# Reading a minibinder's interface with an LprI domain protein

A glutamate in a loop between helices marks this site on the lysozyme inhibitor LprI N-terminal domain-containing protein from Enterobacteriaceae. Beside it, a helix presents a proline, a lysine and nonpolar side chains.

Target sequence: MDKTILFLIGTLLLCSHALAGECTIKDAEAAEQAVDHLTSWQALNDNFTRFYQCDEGSIAEGNSEAVIRLLVDKWEALPKLSVLTRQNAAFETWVLSHIDSTLDSGDLQTAVNLATSQCPASESALCQKIVKAAQAAIHESNS

Starting binder, 65 residues: MSEELKKEGKELLERLEKRKEENPNGKVSMSKEEEKLFIKVMGDLEIDEELEDKLARAVKEIKKR

Structure prediction before any mutation:
């Protein structure tokens, strides 16, 4: 009994270290390398699926930058984002959470402008969520 | 992406690029039917990345004008 309990405790400590983020060193290294190549909504969705557990610090900042670059520079691909977020509500929440105050306020304002003046009629709900997140991020930056 | 939708997407791209070429200094627009097809093509999860990118750029240039 005692030896089995000590073994289970030791195993849990190793699992607890891995569970403190569920992001291995290999995962973090791969996520760091992937961040500079997230040039489509599909690539971003694949990255979310593979590395959501690594989304902290510089990786999270890189993910936020990828989100805003796609919104600002590739706005016409919004229908692709819409389909991906409809398939996976967790991906929608994750994308919106990366429209944050670490981003340049000029880019955030551009995203607001695009979502209000160039929103496809079929994407009204998604555009409203983008505006809400970007405006909140701008307000937070001014605080 | 069905072969029919892929063909329609490629034809839309060709039509928009030809329309831009024929009106190099003028305003170019898309019909309501073309806008609907664009949204349908761009929302297809199996869309070819090259087609997706080219079509998005073509429409972006039209909307800049």
């Amino acid at each position: 009994m005692d030896k089995t309990i000590l073994f289970l405790i030791g195993t849990l400590l190793l699992c607890s270290h891995a569970l403190a983020g569920e992001c291995t060193i290999k995962d973090a290294e791969a996520a760091e390398q992937a961040v500079d190549h997230l040039t489509s909504w599909q690539a971003l969705n694949d990255n979310f699926t593979r590395f959501y557990q690594c989304d902290e610090g510089s990786i999270a900042e890189g993910n936020s930058e990828a989100v805003i670059r796609l919104l600002v520079d590739k706005w016409e691909a919004l229908p692709k984002l819409s389909v991906l977020t409809r398939q996976n509500a967790a991906f929608e929440t994750w994308v919106l959470s990366h429209i944050d105050s670490t981003l340049d306020s000029g880019d955030l304002q551009t995203a607001v402008n695009l979502a209000t003046s160039q929103c496809p009629a079929s994407e009204s709900a998604l555009c409203q969520k983008i505006v809400k997140a970007a405006q909140a991020a701008i307000h937070e930056s001014n605080s | 992406m069905s072969e029919e939708l892929k063909k329609e997407g490629k034809e839309l791209l060709e039509r928009l690029e030809k329309r831009k070429e024929e009106n190099p200094n003028g305003k170019v627009s898309m019909s309501k039917e073309e806008e609907k097809l664009f949204i349908k093509v761009m929302g297809d999860l199996e869309i070819d990345e090259e087609l997706e990118d080219k079509l998005a750029r073509a429409v972006k240039e039209i909307k800049k004008r």

All structures and effects on binding here are computed, and none has been measured. Each variant edits the binder and is compared with the baseline, the best design so far.

## The binder's helices 2 and 3 and their connecting loop

What do I47Q and E49K do? The binder's loop residue Ile47 grazes target Lys80, while Glu49 in helix 3 has no steady partner.

Prediction: The pair is computed to be unfavorable, and no reliable pose emerges. Added positive charge may suit the Lys80 region poorly, but the sparse contacts leave the cause open.

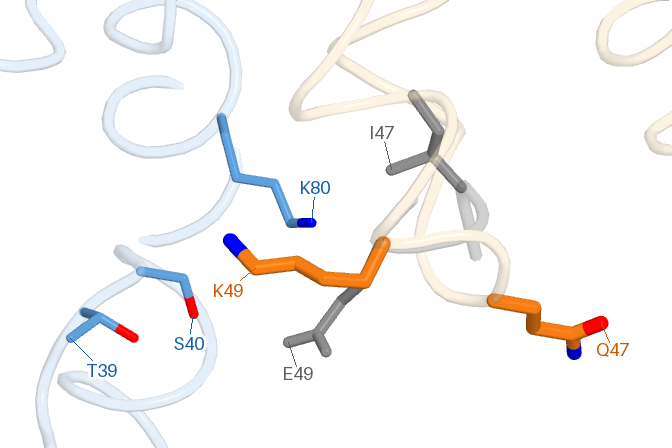
I47Q and E49K overlaid on the earlier pose, with old side chains gray, new ones orange, and target Thr39, Ser40 and Lys80 blue. Each close-up shows one of several predicted models, with close polar atoms joined by dashes; the text follows the consensus of the predictions, so the two can differ.

How do M42K and K60E fare? Met42 in helix 2 rests against target Ala77 and Pro79, and Lys60 in helix 3 hydrogen-bonds to the backbone of target Asp73.

Prediction: Together they are computed to be unfavorable, leaving the binder's placement uncertain. Lysine probably fits the nonpolar patch badly, and glutamate cannot donate the old hydrogen bond.

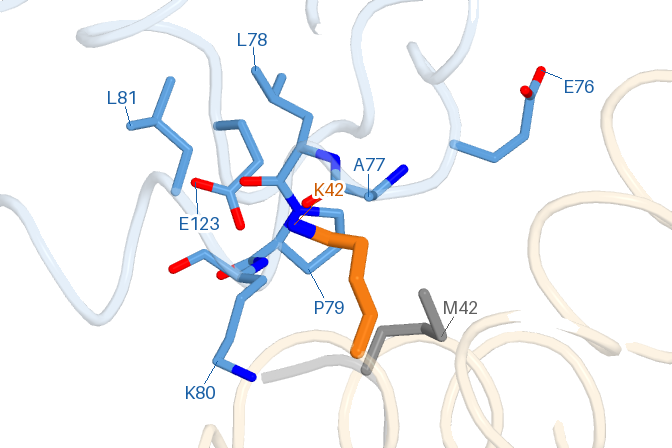
M42K overlaid on the earlier pose, near target Ala77, Pro79 and Lys80.

What about L45P and E52T? The binder's loop residue Leu45 lies against target Lys80, Val83 and Leu84, while Glu52 in helix 3 forms a salt bridge with that lysine.

Prediction: This variant is computed to be unfavorable and has no dependable pose. Proline may distort the loop, and threonine lacks the charge for a bridge.

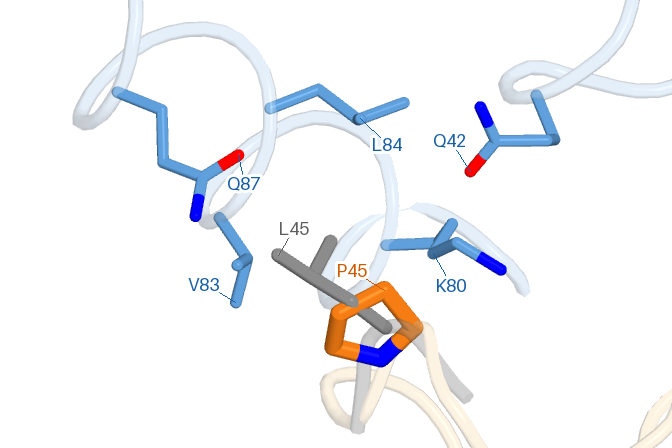
L45P on the earlier pose, beside target Lys80, Val83 and Leu84.

What follows from M42R and K60H, which replace the methionine on target Ala77 and Pro79 and the lysine bonded to target Asp73?

Prediction: The effect is computed to be unfavorable, with the docking unresolved. Charge again meets a nonpolar patch, and histidine may be too short to reach the target backbone.

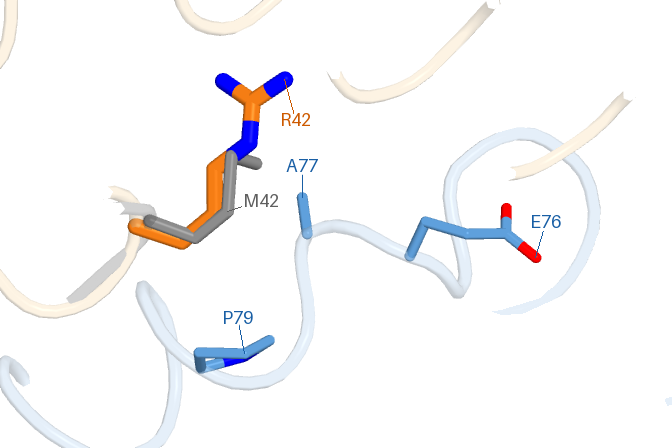
M42R on the earlier pose, with target Glu76, Ala77 and Pro79.

What if M42R, at that same patch, comes with E52D, which shortens the acid bridging to target Lys80?

Prediction: It is computed to be unfavorable, and the binder cannot be placed reliably. All the charged replacements of binder Met42 fare poorly, suggesting a nonpolar preference, though none is tested alone.

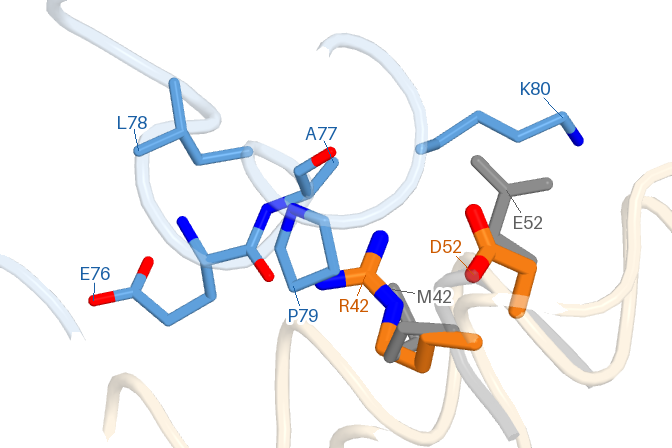
M42R and E52D on the earlier pose, near target Ala77, Pro79 and Lys80.

How do D44Y and K63N compare? The binder's loop residue Asp44 brushes target Lys80, and Lys63 in helix 3 skims target Glu76 and Gln118.

Prediction: These edits are computed to be unfavorable, with no clear pose. Both remove a charge, but such faint contacts do not explain the result.

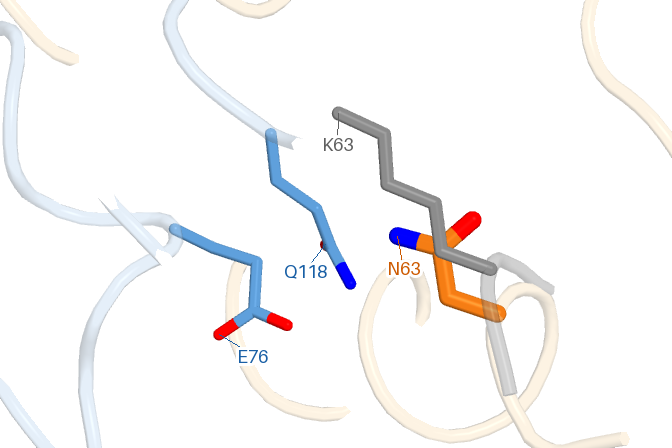
K63N beside target Glu76 and Gln118.

## The target's Pro79 helix and Glu76 loop

What happens with G43E and A56V? Gly43 in helix 2 lightly touches target Pro79, Lys80 and Val83, and Ala56 in helix 3 just reaches target Glu76.

Prediction: The change is computed to be strongly favorable, and both edits enter the baseline. Binder Glu43 settles against target Pro79 and Val83, despite the like charge of target Glu123 nearby, and binder Val56 meets target Lys74 and Ala77. The larger side chains probably fill empty space, though their contributions cannot be separated.

Elsewhere, the backbones of binder Met42 and Asp44 now hydrogen-bond to target Lys80, and binder Glu49 bonds to target Ser40. Binder Leu45 leaves Lys80, and binder Lys60 loses its bond to target Asp73.

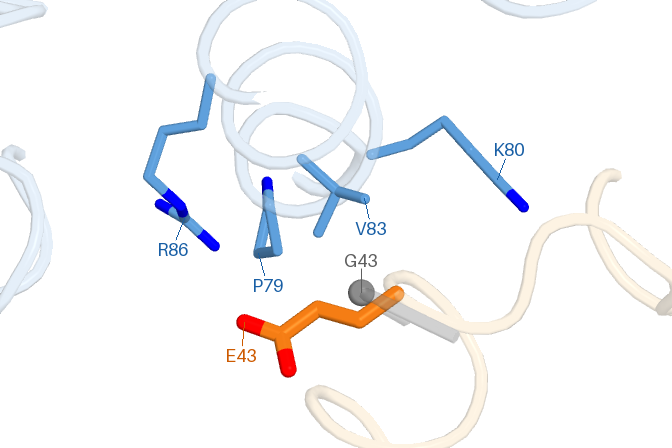
G43E with target Pro79, Lys80, Val83 and Arg86.

What do E43D and K60E do? Binder Glu43 covers target Pro79 and Val83, while binder Lys60 now lies against target Glu76 in a salt bridge.

Prediction: The pair is computed to be strongly unfavorable, without a trustworthy pose. Aspartate may cover less surface, and the charge reversal probably repels Glu76.

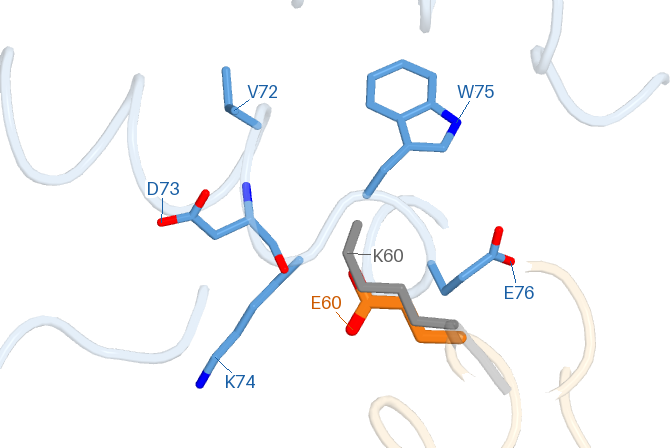
K60E near target Asp73, Lys74 and Glu76.

And I39E with E49D? Ile39 in helix 2 sits on target Pro79, and binder Glu49 touches and hydrogen-bonds to target Ser40.

Prediction: This combination is computed to be unfavorable. Binder Glu39 keeps the proline contact and bonds to target Ser122, but approaches the negative charge of target Glu123. Binder Asp49 scarcely reaches Ser40. Either repulsion or the lost bond could outweigh the gain.

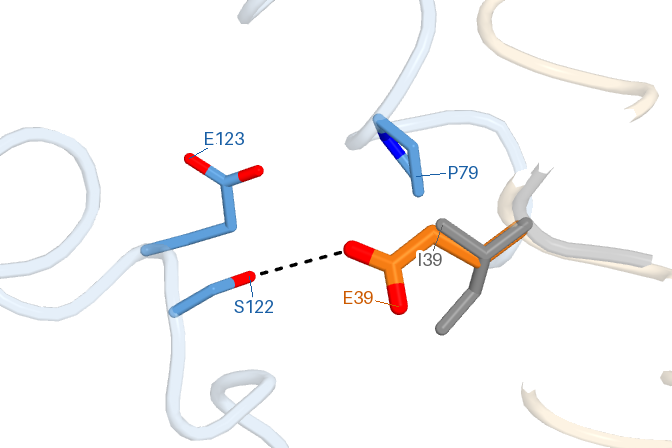
I39E with target Pro79, Ser122 and Glu123.

Where do F38I and D44E lead? Phe38 in helix 2 leans on target Glu76, and binder Asp44 bonds through its backbone to target Lys80.

Prediction: They are computed to be highly unfavorable, and the pose becomes uncertain. A backbone bond needs no particular side chain, so losing the flat ring is the likelier cause.

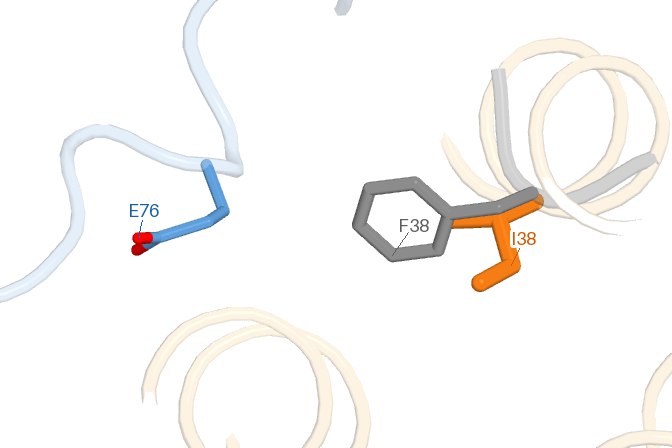
F38I on the earlier pose, beside target Glu76.

What comes of V56A and K60R? Binder Val56 contacts target Lys74 and Ala77, and binder Lys60 pairs with target Glu76.

Prediction: The result is computed to be unfavorable. Binder Arg60 keeps the salt bridge and adds bonds to the backbones of target Val72 and Asp73, while binder Ala56 rests only on Glu76. Valine's packing may be worth more than the extra hydrogen bonds.

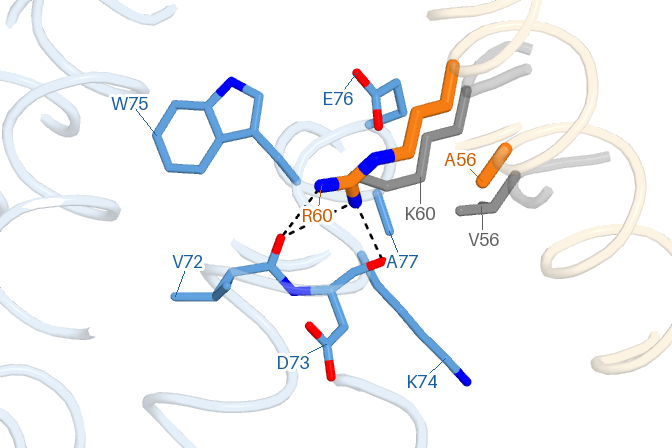
K60R and V56A with target Val72, Asp73, Lys74, Glu76 and Ala77.

How does E43R fare with V56A, replacing the glutamate on target Pro79 and Val83 and the valine on target Lys74 and Ala77?

Prediction: The variant is computed to be strongly unfavorable and lacks a reliable pose. Arginine might seem suited to target Glu123, but target Arg86 could repel it, and alanine offers less packing surface.

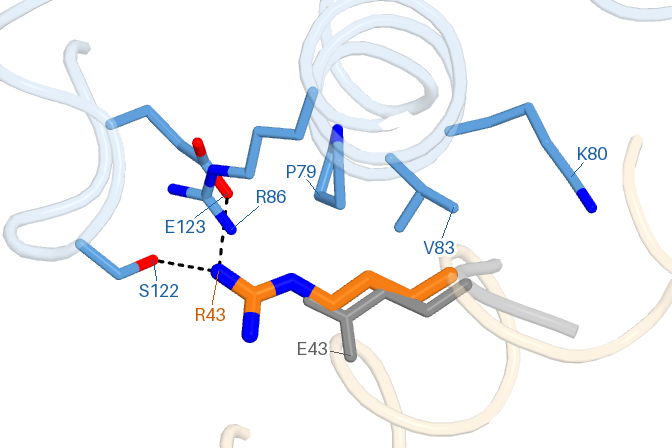
E43R among target Pro79, Val83, Arg86 and Glu123.

## Around target Lys80 and Ser40

What if E52I accompanies V56A? Binder Glu52 bridges to target Lys80, and binder Val56 sits against target Lys74 and Ala77.

Prediction: These edits are computed to be highly unfavorable, with no settled placement. The setback exceeds that of V56A with K60R, suggesting that the Lys80 bridge matters.

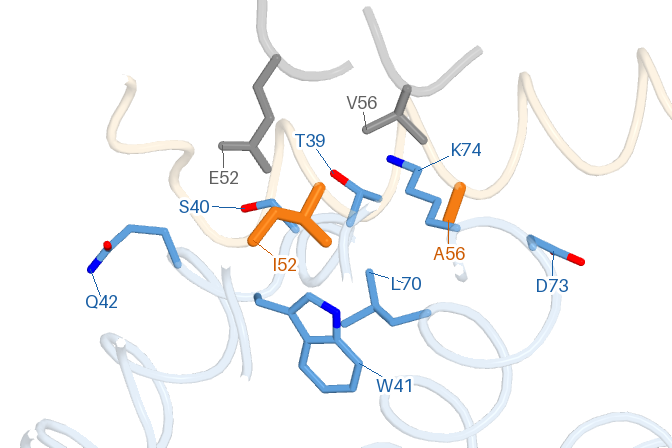
V56A and E52I on the earlier pose, near target Ser40, Trp41 and Lys74.

What about I39E and E52I, which swap the isoleucine on target Pro79 and the glutamate paired with target Lys80?

Prediction: The swap is computed to be strongly unfavorable, and the docking is unclear. Net charge is unchanged, so location probably matters: an acid moves onto a nonpolar ring while the lysine loses its counter-charge.

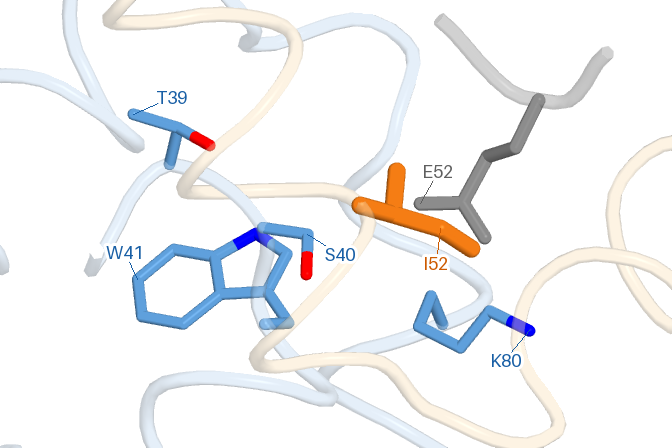
E52I on the earlier pose, with target Ser40, Trp41 and Lys80.

What do E49D and K63R bring? Binder Glu49 hydrogen-bonds to target Ser40, while binder Lys63 has no lasting contact in this baseline.

Prediction: The pair is computed to be favorable, and both edits carry forward. Binder Asp49 holds the Ser40 bond here, and binder Arg63 grazes target Glu76. These small shifts do not clearly explain the gain.

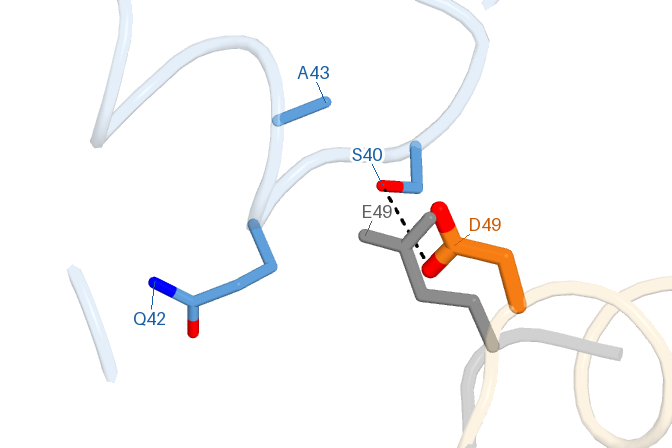
E49D near target Ser40, Gln42 and Ala43.

## The side chains around target Glu76

How do V59L and K60E perform? Val59 in helix 3 now only brushes target Glu76, with which binder Lys60 forms a salt bridge.

Prediction: Their effect is computed to be strongly unfavorable, leaving no dependable pose. Every variant containing K60E fares poorly, consistent with repulsion between acids, although leucine's bulk may contribute.

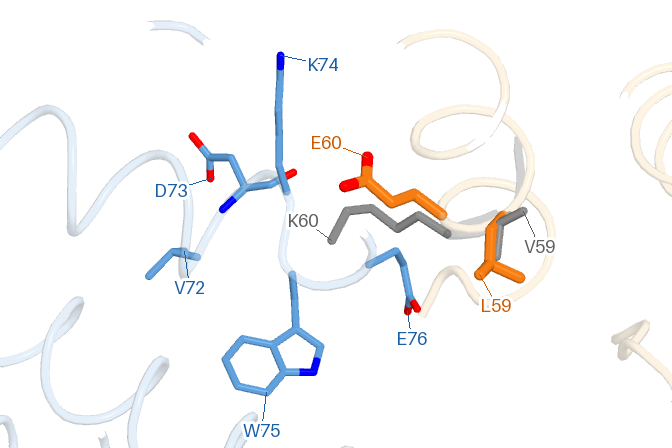
K60E and V59L beside target Asp73, Trp75 and Glu76.

What follows from I39L and V59R, where the isoleucine rests on target Pro79 and the valine skims target Glu76?

Prediction: This variant is computed to be unfavorable. Binder Leu39 stays on Pro79, and binder Arg59 lies against Glu76. Binder Arg63 now bridges to Glu76 and touches target Gln118, but binder Lys60 loses its bridge and binder Asp49 its bond to target Ser40. The positive side chains may be competing for one acid.

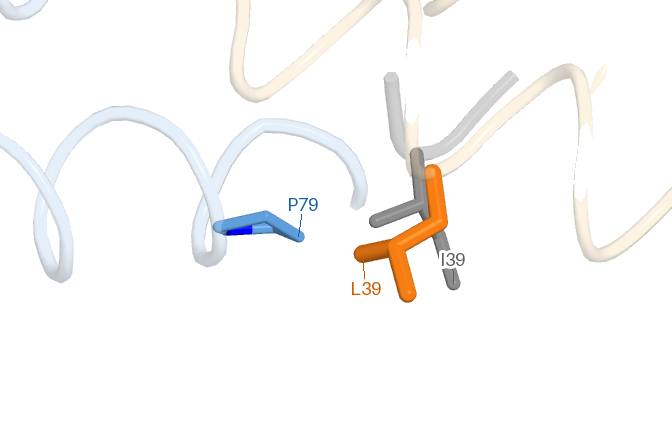
I39L with target Pro79.

What happens with F38H and K64R? Binder Phe38 lies against target Glu76, and Lys64, in the binder's tail, has no steady partner.

Prediction: The edits are computed to be favorable and join the baseline. Binder His38 keeps the ring contact and adds a hydrogen bond to Glu76's backbone, while binder Arg64 remains unpartnered. Binder Glu43 gains a salt bridge with target Arg86, and binder Asp49 loses its bond to target Ser40. The polar ring is a plausible cause, though it is not tested alone.

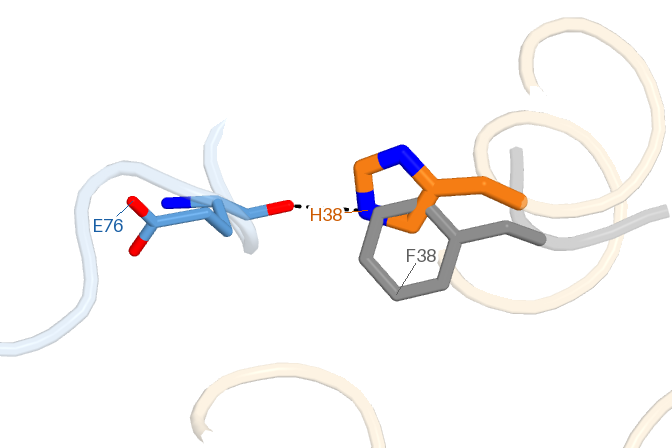
F38H beside target Glu76.

## The whole interface

The best design carries F38H, G43E, E49D, A56V, K63R and K64R. It is computed to be far more favorable than the start, with a confidently modelled interface.

Final sequence: MSEELKKEGKELLERLEKRKEENPNGKVSMSKEEEKLHIKVMEDLEIDDELEDKLVRAVKEIRRR

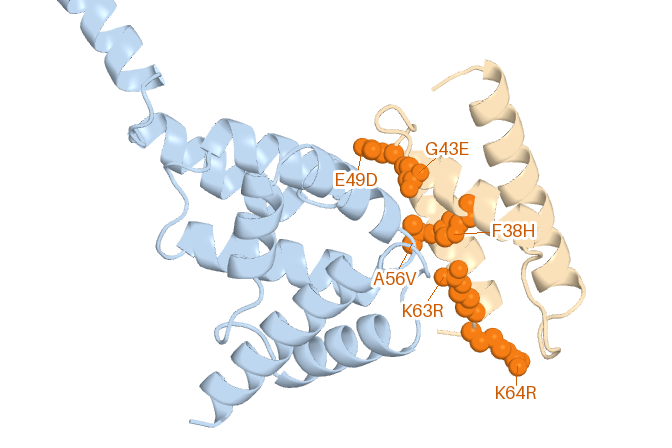
The final complex, with the target pale blue, the binder pale orange and side chains that differ from the start as orange spheres.

Because the edits come in pairs, single-position preferences are inferences. Over target Ala77, Pro79, Val83 and Leu84, the predictions favor nonpolar cover from binder Ile39, Met42, Leu45 and Val56. They also favor a glutamate at binder position 43, long enough to pack and reach target Arg86, and acids at binder positions 52 and 53 facing target Lys80 and Lys74, respectively.

Around target Glu76, the predictions favor a hydrogen-bonding ring at binder position 38, valine at 59 and positive side chains at 60 and 65, with binder Arg65 supplying the salt bridge in the final model. They advise against charge at binder position 42, acids at 39 or 60, proline at 45, shrinking Val56 and removing the charge of Glu52.